Student: The target is 5-hydroxyisourate hydrolase, with this sequence: MSQITSHVLDLSVGRPAAGVPLSLFKLDEIDQSKVTETIGRGVTNEDGRATDLVETNIVLKKGSYKLHFNLSSYFKGRGIKIFFPSADIIFVIEGTGEHYHIPLLLSPFGYSTYRGS

The starting design is a 92-residue minibinder: SRALRMMLRLLQRAARALGRNRPARARRLAERLRAYAPPDSDFGQLIAHLLQNLDIHDAARGTEFYAYELRITHGHPLVMIYEVRRAMRAEQ

In silico complex, binder last:
Amino acid sequence: MSQITSHVLDLSVGRPAAGVPLSLFKLDEIDQSKVTETIGRGVTNEDGRATDLVETNIVLKKGSYKLHFNLSSYFKGRGIKIFFPSADIIFVIEGTGEHYHIPLLLSPFGYSTYRGS
Amino acid sequence: SRALRMMLRLLQRAARALGRNRPARARRLAERLRAYAPPDSDFGQLIAHLLQNLDIHDAARGTEFYAYELRITHGHPLVMIYEVRRAMRAEQ
């Protein structure tokens, strides 16, 4: 299992959001607007889950990371007007090899996140 | 588990209440979900967000956004039903 996982739930249709592209980045600790490394990429499966963002043999170092969700790609062709073309969630990893789960509760004009299990 | 079965029943009733434009009933049903999941669990967090969305929906009463907020709020228990059923299958 990837050390970082995500789960996208589309509240506008009451279903998991399949086909959401995600990217995981390591950020510079002095200037968090700067990406220092692309850690991995994924797309949510039919259950709305991204479970392969990080190779299983990699333990991420302590620091700040960004999970990027391509929402405009997901809503393309669905006929839904959106306000947020993407969502960027910045979080901290302690570097102990523990698992982090970052869900996204998605609607066309809002989103919420929390640290899951 | 018994907790998952109880959550499923309450979520189905809450979703039906929202589908019939009975958000006050849905709110009362959703409050009962707290008994079945620790607040810091995945389901506990989803319950908290559902209750928050129900409050946002209630605050939109009488505005042009009411129908939109009701639809978004209705989607929340539907998604939770999906997740509870998935969790129940994983127990097998």
């Amino acid at each position: 299992m990837s050390q970082i996982t995500s789960h996208v739930l589309d509240l506008s249709v009451g279903r998991p959001a399949a086909g959401v592209p995600l990217s995981l980045f390591k950020l510079d600790e002095i200037d968090q607007s700067k990406v220092t490394e692309t850690i991995g990429r994924g797309v949510t499966n039919e259950d709305g889950r991204a479970t392969d963002l990080v190779e299983t043999n990699i333990v991420l170092k302590k620091g700040s990371y960004k999970l990027h969700f391509n929402l405009s790609s997901y809503f393309k062709g669905r006929g839904i007007k959106i306000f947020f073309p993407s969502a960027d969630i910045i979080f901290v990893i302690e570097g102990t090899g523990e698992h982090y789960h970052i869900p996204l509760l998605l609607s066309p004009f809002g989103y919420s996140t929390y640290r899951g299990s | 588990s018994r907790a998952l079965r109880m959550m499923l029943r309450l979520l189905q009733r809450a979703a039906r209440a929202l589908g019939r434009n009975r958000p006050a009933r849905a709110r009362r049903l959703a409050e009962r979900l707290r008994a079945y999941a620790p607040p810091d669990s995945d389901f506990g967090q989803l319950i908290a967000h559902l209750l928050q969305n129900l409050d946002i929906h209630d605050a939109a009463r009488g505005t042009e956004f009411y129908a939109y907020e009701l639809r978004i709020t209705h989607g929340h228990p539907l998604v939770m039903i999906y997740e509870v059923r998935r969790a129940m299958r994983a127990e097998q």

How does it sit on the target?

Tutor: All structures and binding outcomes here are computational estimates, and none has been measured. Two binder helices form the interface. On helix 3, Asp42, Gln45, Leu46 and His49 meet the target's Leu105 and its tail, from Tyr114 to Ser117. Helix 4 runs from target Phe109, across the stretch from Leu9 to Pro16, to a polar patch of His7, Asp47 and Arg49.

Student: What does His49Arg do in the first round?

Tutor: It is predicted to diminish binding sharply. The binder's His49 rests against target Leu105 and Tyr114, whereas the arginine variant cannot be placed reliably, so its contacts are unknown.

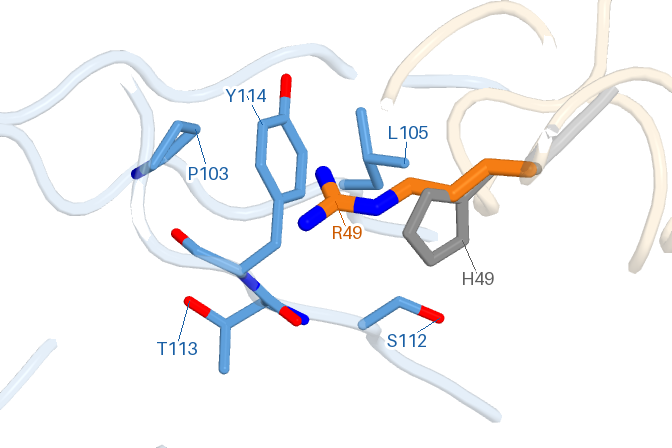
His49Arg overlaid on the earlier pose, with the old side chain gray, the new one orange and target residues, including Leu105 and Tyr114, blue. Only one of the repeated predictions is pictured each time, with dashes for its possible hydrogen bonds; the text counts only contacts that most of the models share.

Student: And Ile56Arg?

Tutor: The modelled interaction gets much weaker, with no dependable pose. Binder Ile56 has no lasting target contact, so a charge here may disturb the binder's own packing.

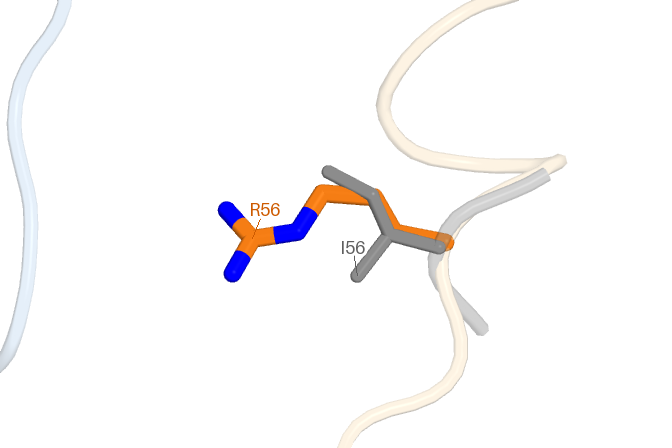
Ile56Arg overlaid on the earlier pose, with no target residue near enough to draw.

Student: Round three tries Tyr82Phe. What happens?

Tutor: Predicted binding is greatly reduced, and the placement becomes uncertain. Binder Tyr82 lies against target Pro16 and hydrogen-bonds to Asp47. Phenylalanine keeps the ring but lacks the hydroxyl, suggesting that this bond matters.

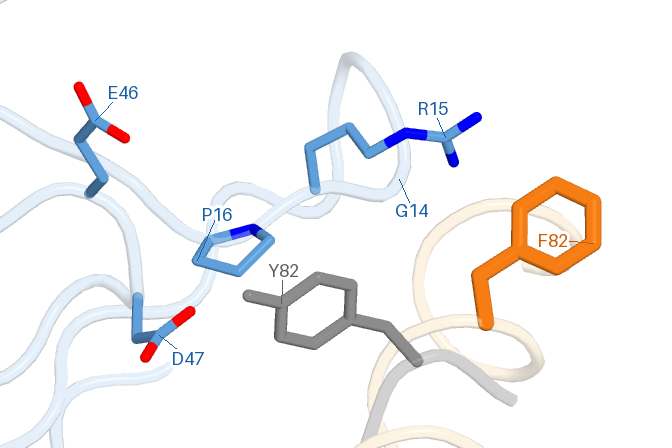
Tyr82Phe overlaid on the earlier pose, near target Pro16 and Asp47.

Student: What about Gln45Tyr with Ile72Pro?

Tutor: That is a far poorer predicted binder, with no clear pose. Binder Gln45 touches target Tyr114, while Ile72 contacts target Leu11, Ser12 and Ser107. Proline probably disrupts helix 4, though the two effects cannot be separated.

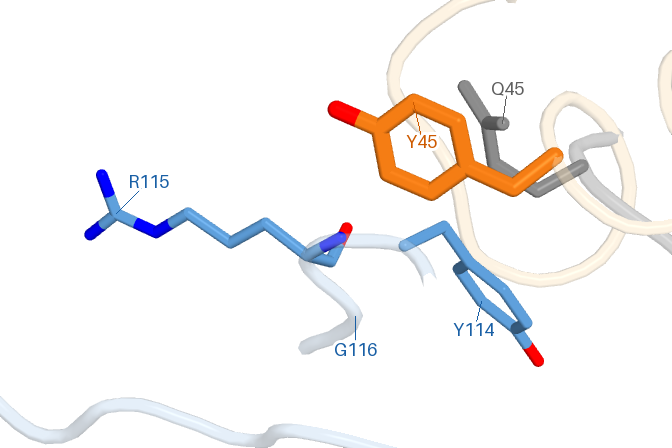
Gln45Tyr beside target Tyr114, Arg115 and Gly116.

Student: How does Val79Ala fare?

Tutor: Predicted binding is improved, making this the baseline, the design on which further substitutions are made. Valine touches target Leu9, Gly14 and Arg15. Alanine gives up Arg15 but gains a backbone-to-backbone hydrogen bond with Gly14, perhaps because a smaller side chain lets the helix approach more closely.

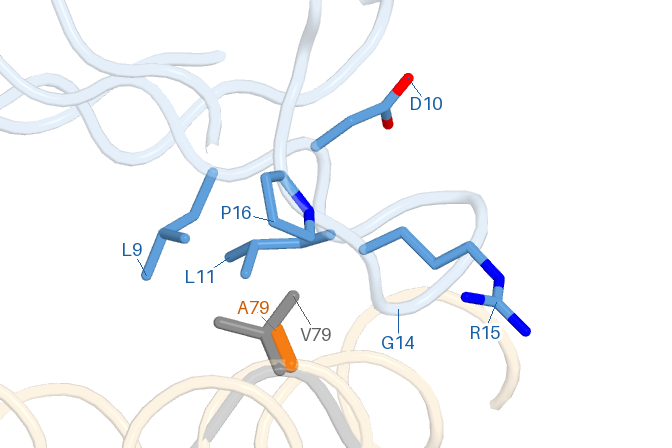
Val79Ala beside target Leu9, Gly14 and Arg15.

Student: Round six pairs Asp42Asn with Gln45His. What follows?

Tutor: The modelled interaction gets stronger, and both join the baseline. Asparagine keeps the hydrogen bond to the backbone of target Ser117 but loses aspartate's packing there. Histidine, like glutamine, leans on target Tyr114. Its ring may suit that aromatic neighbour, but neither substitution can be credited alone.

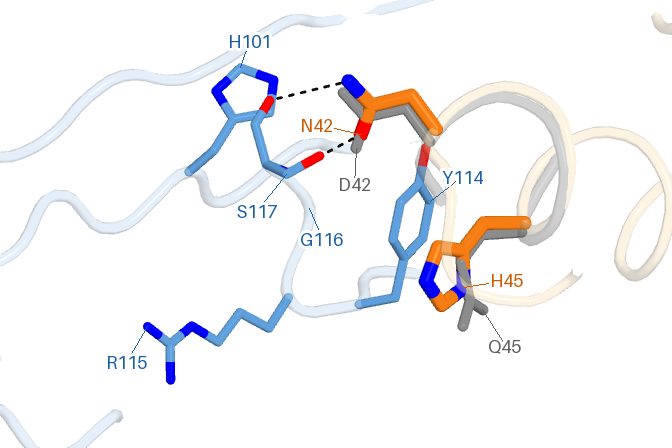
Asp42Asn and Gln45His near target Tyr114 and Ser117.

Student: And Arg9Pro with Asn42Asp?

Tutor: Together they are predicted to diminish binding greatly. Aspartate keeps the bond to target Ser117 and regains its packing, while binder position 9 has no steady target contact either way. Proline may damage helix 1, an inference from chemistry that the contacts cannot confirm.

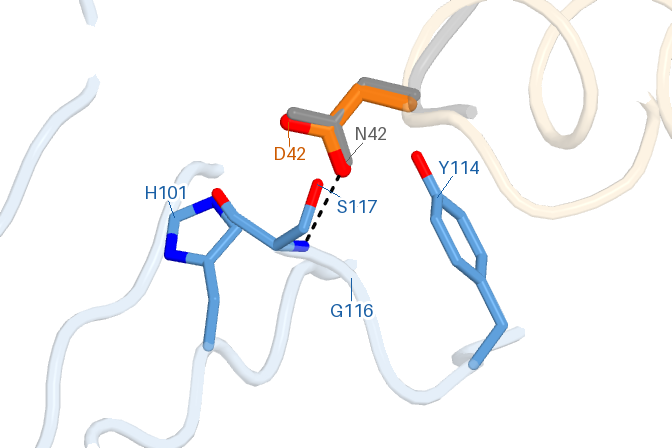
Asn42Asp near target Gly116 and Ser117.

Student: What if Asn42Asp comes with His49Arg?

Tutor: Predicted binding falls steeply. In the baseline, these positions meet target Ser117, Leu105 and Tyr114, but the variant has no trustworthy pose to show what replaces those contacts.

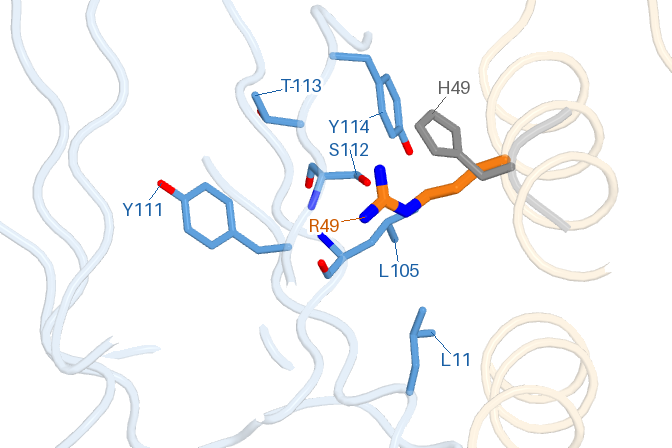
His49Arg overlaid on the earlier pose, near target Leu105, Ser112 and Tyr114.

Student: And His49Arg alone on this baseline?

Tutor: It is again a much poorer predicted binder, without a settled placement. In this setting, the compact histidine seems easier to accommodate beside target Leu105 and Tyr114.

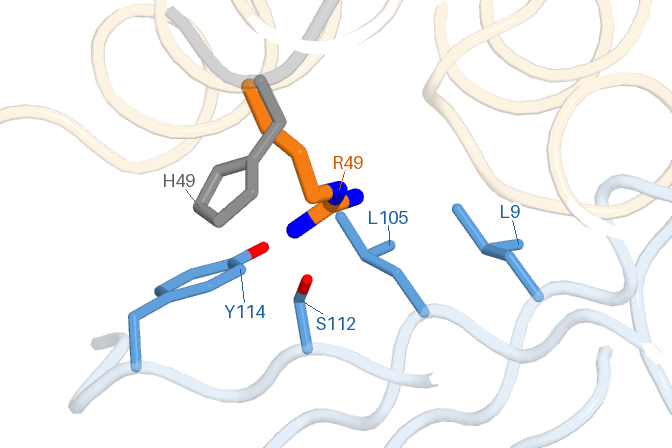
His49Arg overlaid on the earlier pose, beside target Leu9, Leu105 and Tyr114.

Student: What does His57Leu do in round ten?

Tutor: It is predicted to boost binding and is carried forward. Neither residue has a steady target contact, although binder Tyr82 now also packs against target Asp47. Leucine favors helices and might steady helix 3, so the benefit is probably indirect.

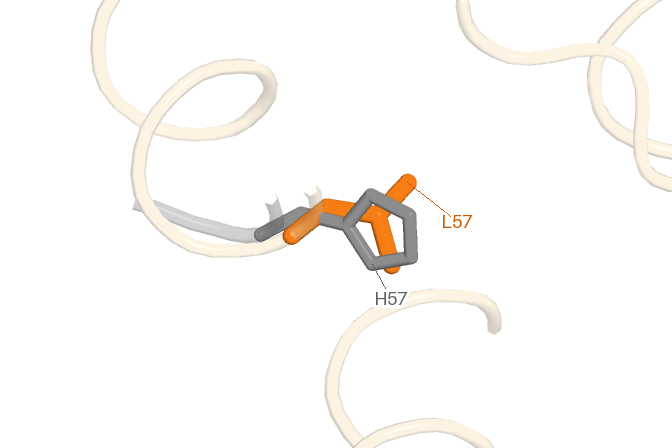
His57Leu, with no target residue close enough to show.

Student: How about Asn42Asp with Thr63Ser?

Tutor: The modelled interaction gets weaker. Aspartate adds packing against target Ser117 to the existing hydrogen bond, and position 63, in a binder loop, makes no regular target contact before or after. The contacts do not explain the decline.

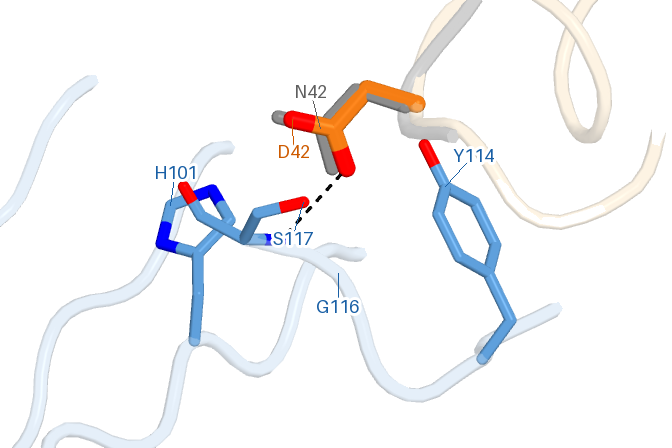
Asn42Asp beside target Tyr114, Gly116 and Ser117.

Student: What does His49Arg give with the binder's Leu57 in place?

Tutor: Predicted binding is greatly reduced. This time arginine can be placed, and it touches target Leu105 just as histidine does. It gains no hydrogen bond to the target, so its charge may be poorly satisfied.

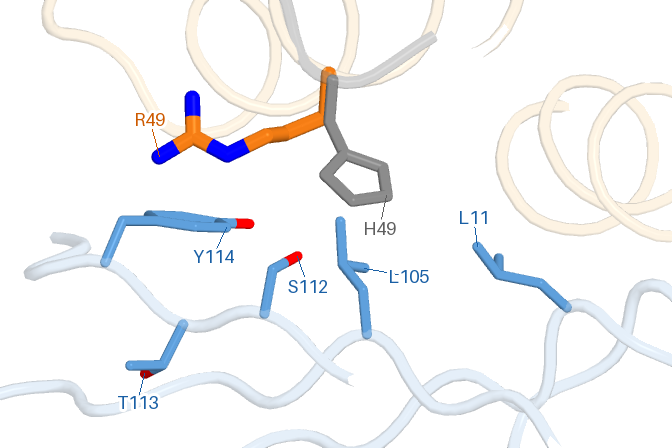
His49Arg near target Leu105, Ser112 and Thr113.

Student: Round thirteen combines His45Glu, Arg71Leu, Leu78Thr and Tyr82Phe. What is the result?

Tutor: A far poorer predicted binder, with no reliable pose. In the baseline, His45 touches target Tyr114, Arg71 bonds to the backbone of target Ser12, Leu78 covers target Gly14, and Tyr82 engages target Pro16 and Asp47. Losing the tyrosine hydroxyl could suffice, as round three suggests, but the others may contribute.

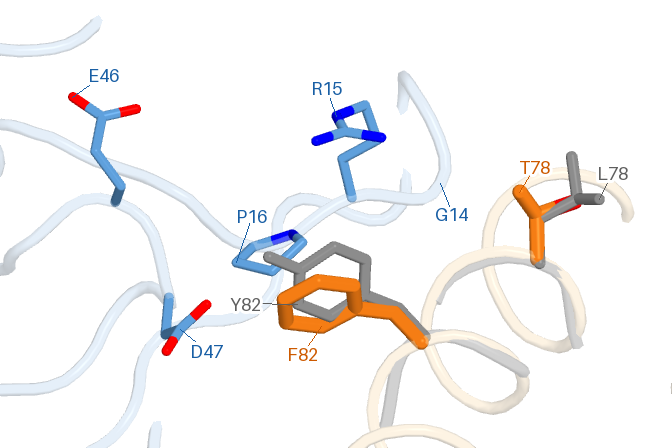
Tyr82Phe and Leu78Thr overlaid on the earlier pose, near target Gly14, Pro16 and Asp47.

Student: And Gly19Ala, Asn42Asp, His45Asn and Ala79Val together?

Tutor: Predicted binding is reduced. Binder position 19 stays out of steady contact, aspartate adds packing and another hydrogen bond with target Ser117, and Asn45 still meets target Tyr114. Valine adds contacts with target Leu11 and Arg15 but loses the backbone bond to Gly14. That loss may outweigh the gains, although this round cannot isolate it.

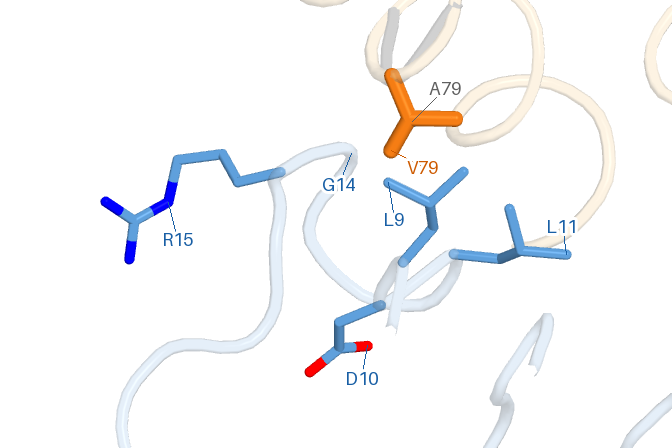
Ala79Val beside target Leu9, Leu11, Gly14 and Arg15.

Student: What about His49Arg with Thr63Ser?

Tutor: The modelled interaction gets much weaker. Binder His49 contacts target Leu105, Thr63 has no consistent target partner, and the variant's placement is unresolved. Serine alone evidently does not make arginine acceptable.

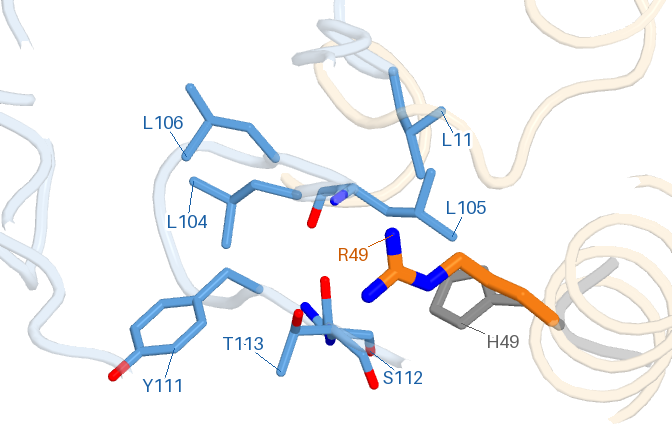
His49Arg overlaid on the earlier pose, near target Leu105, Ser112 and Thr113.

Student: How does Leu46Phe fare?

Tutor: It is predicted to diminish binding severely. Leucine sits against target Leu105. Phenylalanine also reaches target Leu9, but binder Tyr82 loses its packing against target Asp47. The larger ring may shift how the helices sit.

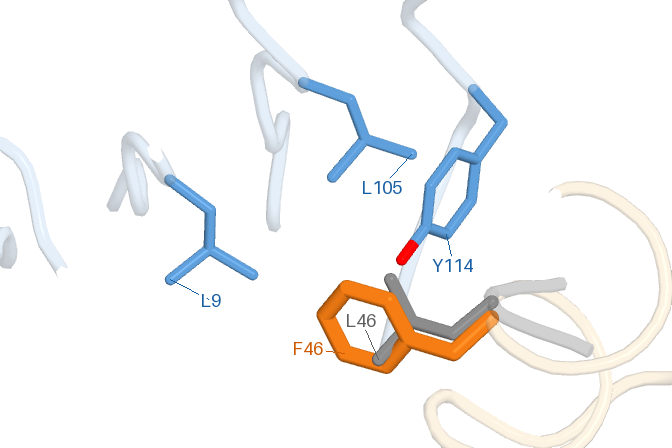
Leu46Phe among target Leu9, Leu105 and Tyr114.

Student: Round seventeen combines Asn42Asp, His49Arg, Thr63Ser and Phe65Arg. What happens?

Tutor: This is a better predicted binder, and all four enter the baseline. Binder Arg49 keeps the contact with target Leu105 and now hydrogen-bonds to Ser112 and the backbone of Thr113. Aspartate adds another hydrogen bond to target Ser117. Binder positions 63 and 65 have no steady target contact before or after.

Arginine may pay off only when it finds polar partners. Phe65Arg is the one substitution not seen earlier and might enable that indirectly, but the credit belongs to the combination.

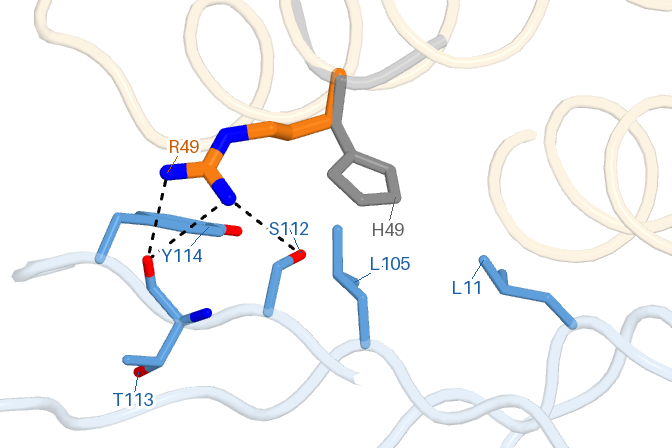
His49Arg beside target Leu105, Ser112 and Thr113.

Student: And Gly19Ala by itself?

Tutor: Predicted binding is essentially unchanged, so the baseline keeps glycine. Neither residue engages the target from helix 1. Binder Tyr82 loses its packing against target Asp47 at little apparent cost, so that loss alone is unlikely to explain the Leu46Phe result.

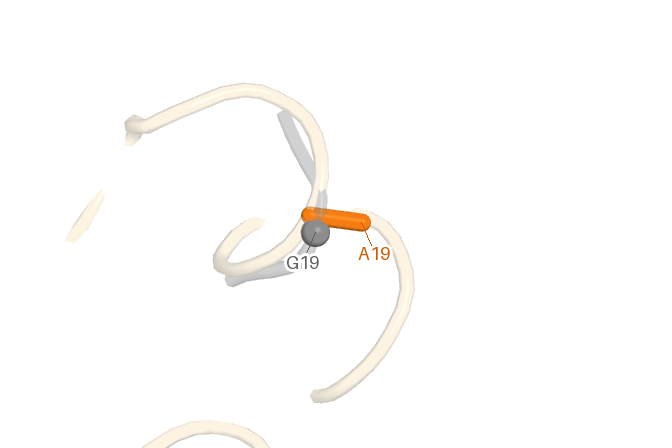
Gly19Ala, with no target residue within drawing range.

Student: What about Tyr82Asp with Glu83Leu?

Tutor: The modelled interaction gets far weaker, leaving no credible pose. Binder Tyr82 engages target Pro16 and Asp47, while Glu83 touches target Leu9, hydrogen-bonds to His7 and forms a salt bridge with the target's Arg49. Leucine can make neither polar link, and the new aspartate may repel target Asp47.

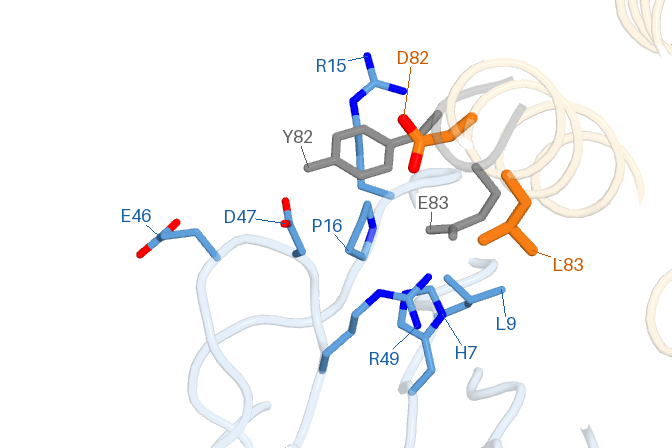
Glu83Leu and Tyr82Asp near target His7, Pro16, Asp47 and Arg49.

Student: Which design comes out best overall?

Tutor: The one from round seventeen, a far better predicted binder than the start, with a confidently modelled interface. It carries Gln45His, His49Arg, His57Leu, Thr63Ser, Phe65Arg and Val79Ala, with position 42 back to aspartate.

Its sequence is: SRALRMMLRLLQRAARALGRNRPARARRLAERLRAYAPPDSDFGHLIARLLQNLDILDAARGSERYAYELRITHGHPLAMIYEVRRAMRAEQ

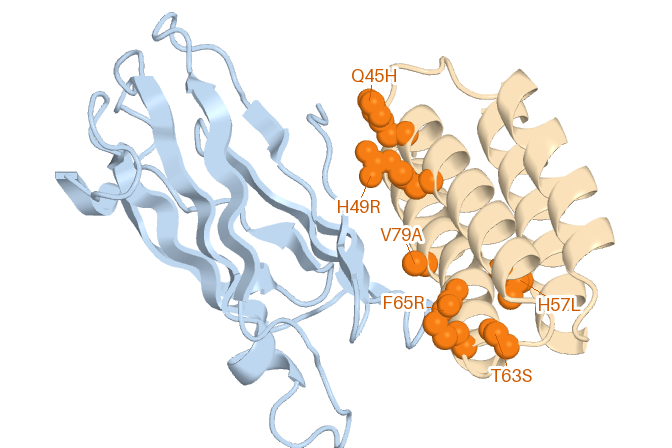
The whole final complex, with the target pale blue, the binder pale orange and side chains that differ from the start as orange spheres.

Student: So what does this target want from a binder?

Tutor: On helix 4, the predictions favor a small residue at 79, allowing a backbone bond to target Gly14, and tyrosine at 82, offering a hydroxyl to target Asp47. Glu83 complements target His7 and Arg49, though it is never changed alone. The binder's Tyr68, Arg71, Ile72, His76, Leu78 and Arg86 complete that face, with their individual importance untested.

On helix 3, they favor a hydrogen-bonding residue at 42 for target Ser117, histidine at 45 against target Tyr114, and leucine at 46 against target Leu105. Leucine at 57 helps without steady contact. Arginine at 49 is favored only in the combination where it bonds to target Ser112 and Thr113; otherwise histidine is safer.

The predictions argue against phenylalanine at 46 or 82, arginine at 56 and, probably, proline within the helices. Extra contacts alone do not ensure better predicted binding: this surface appears to favor a close fit, with partners for its polar groups.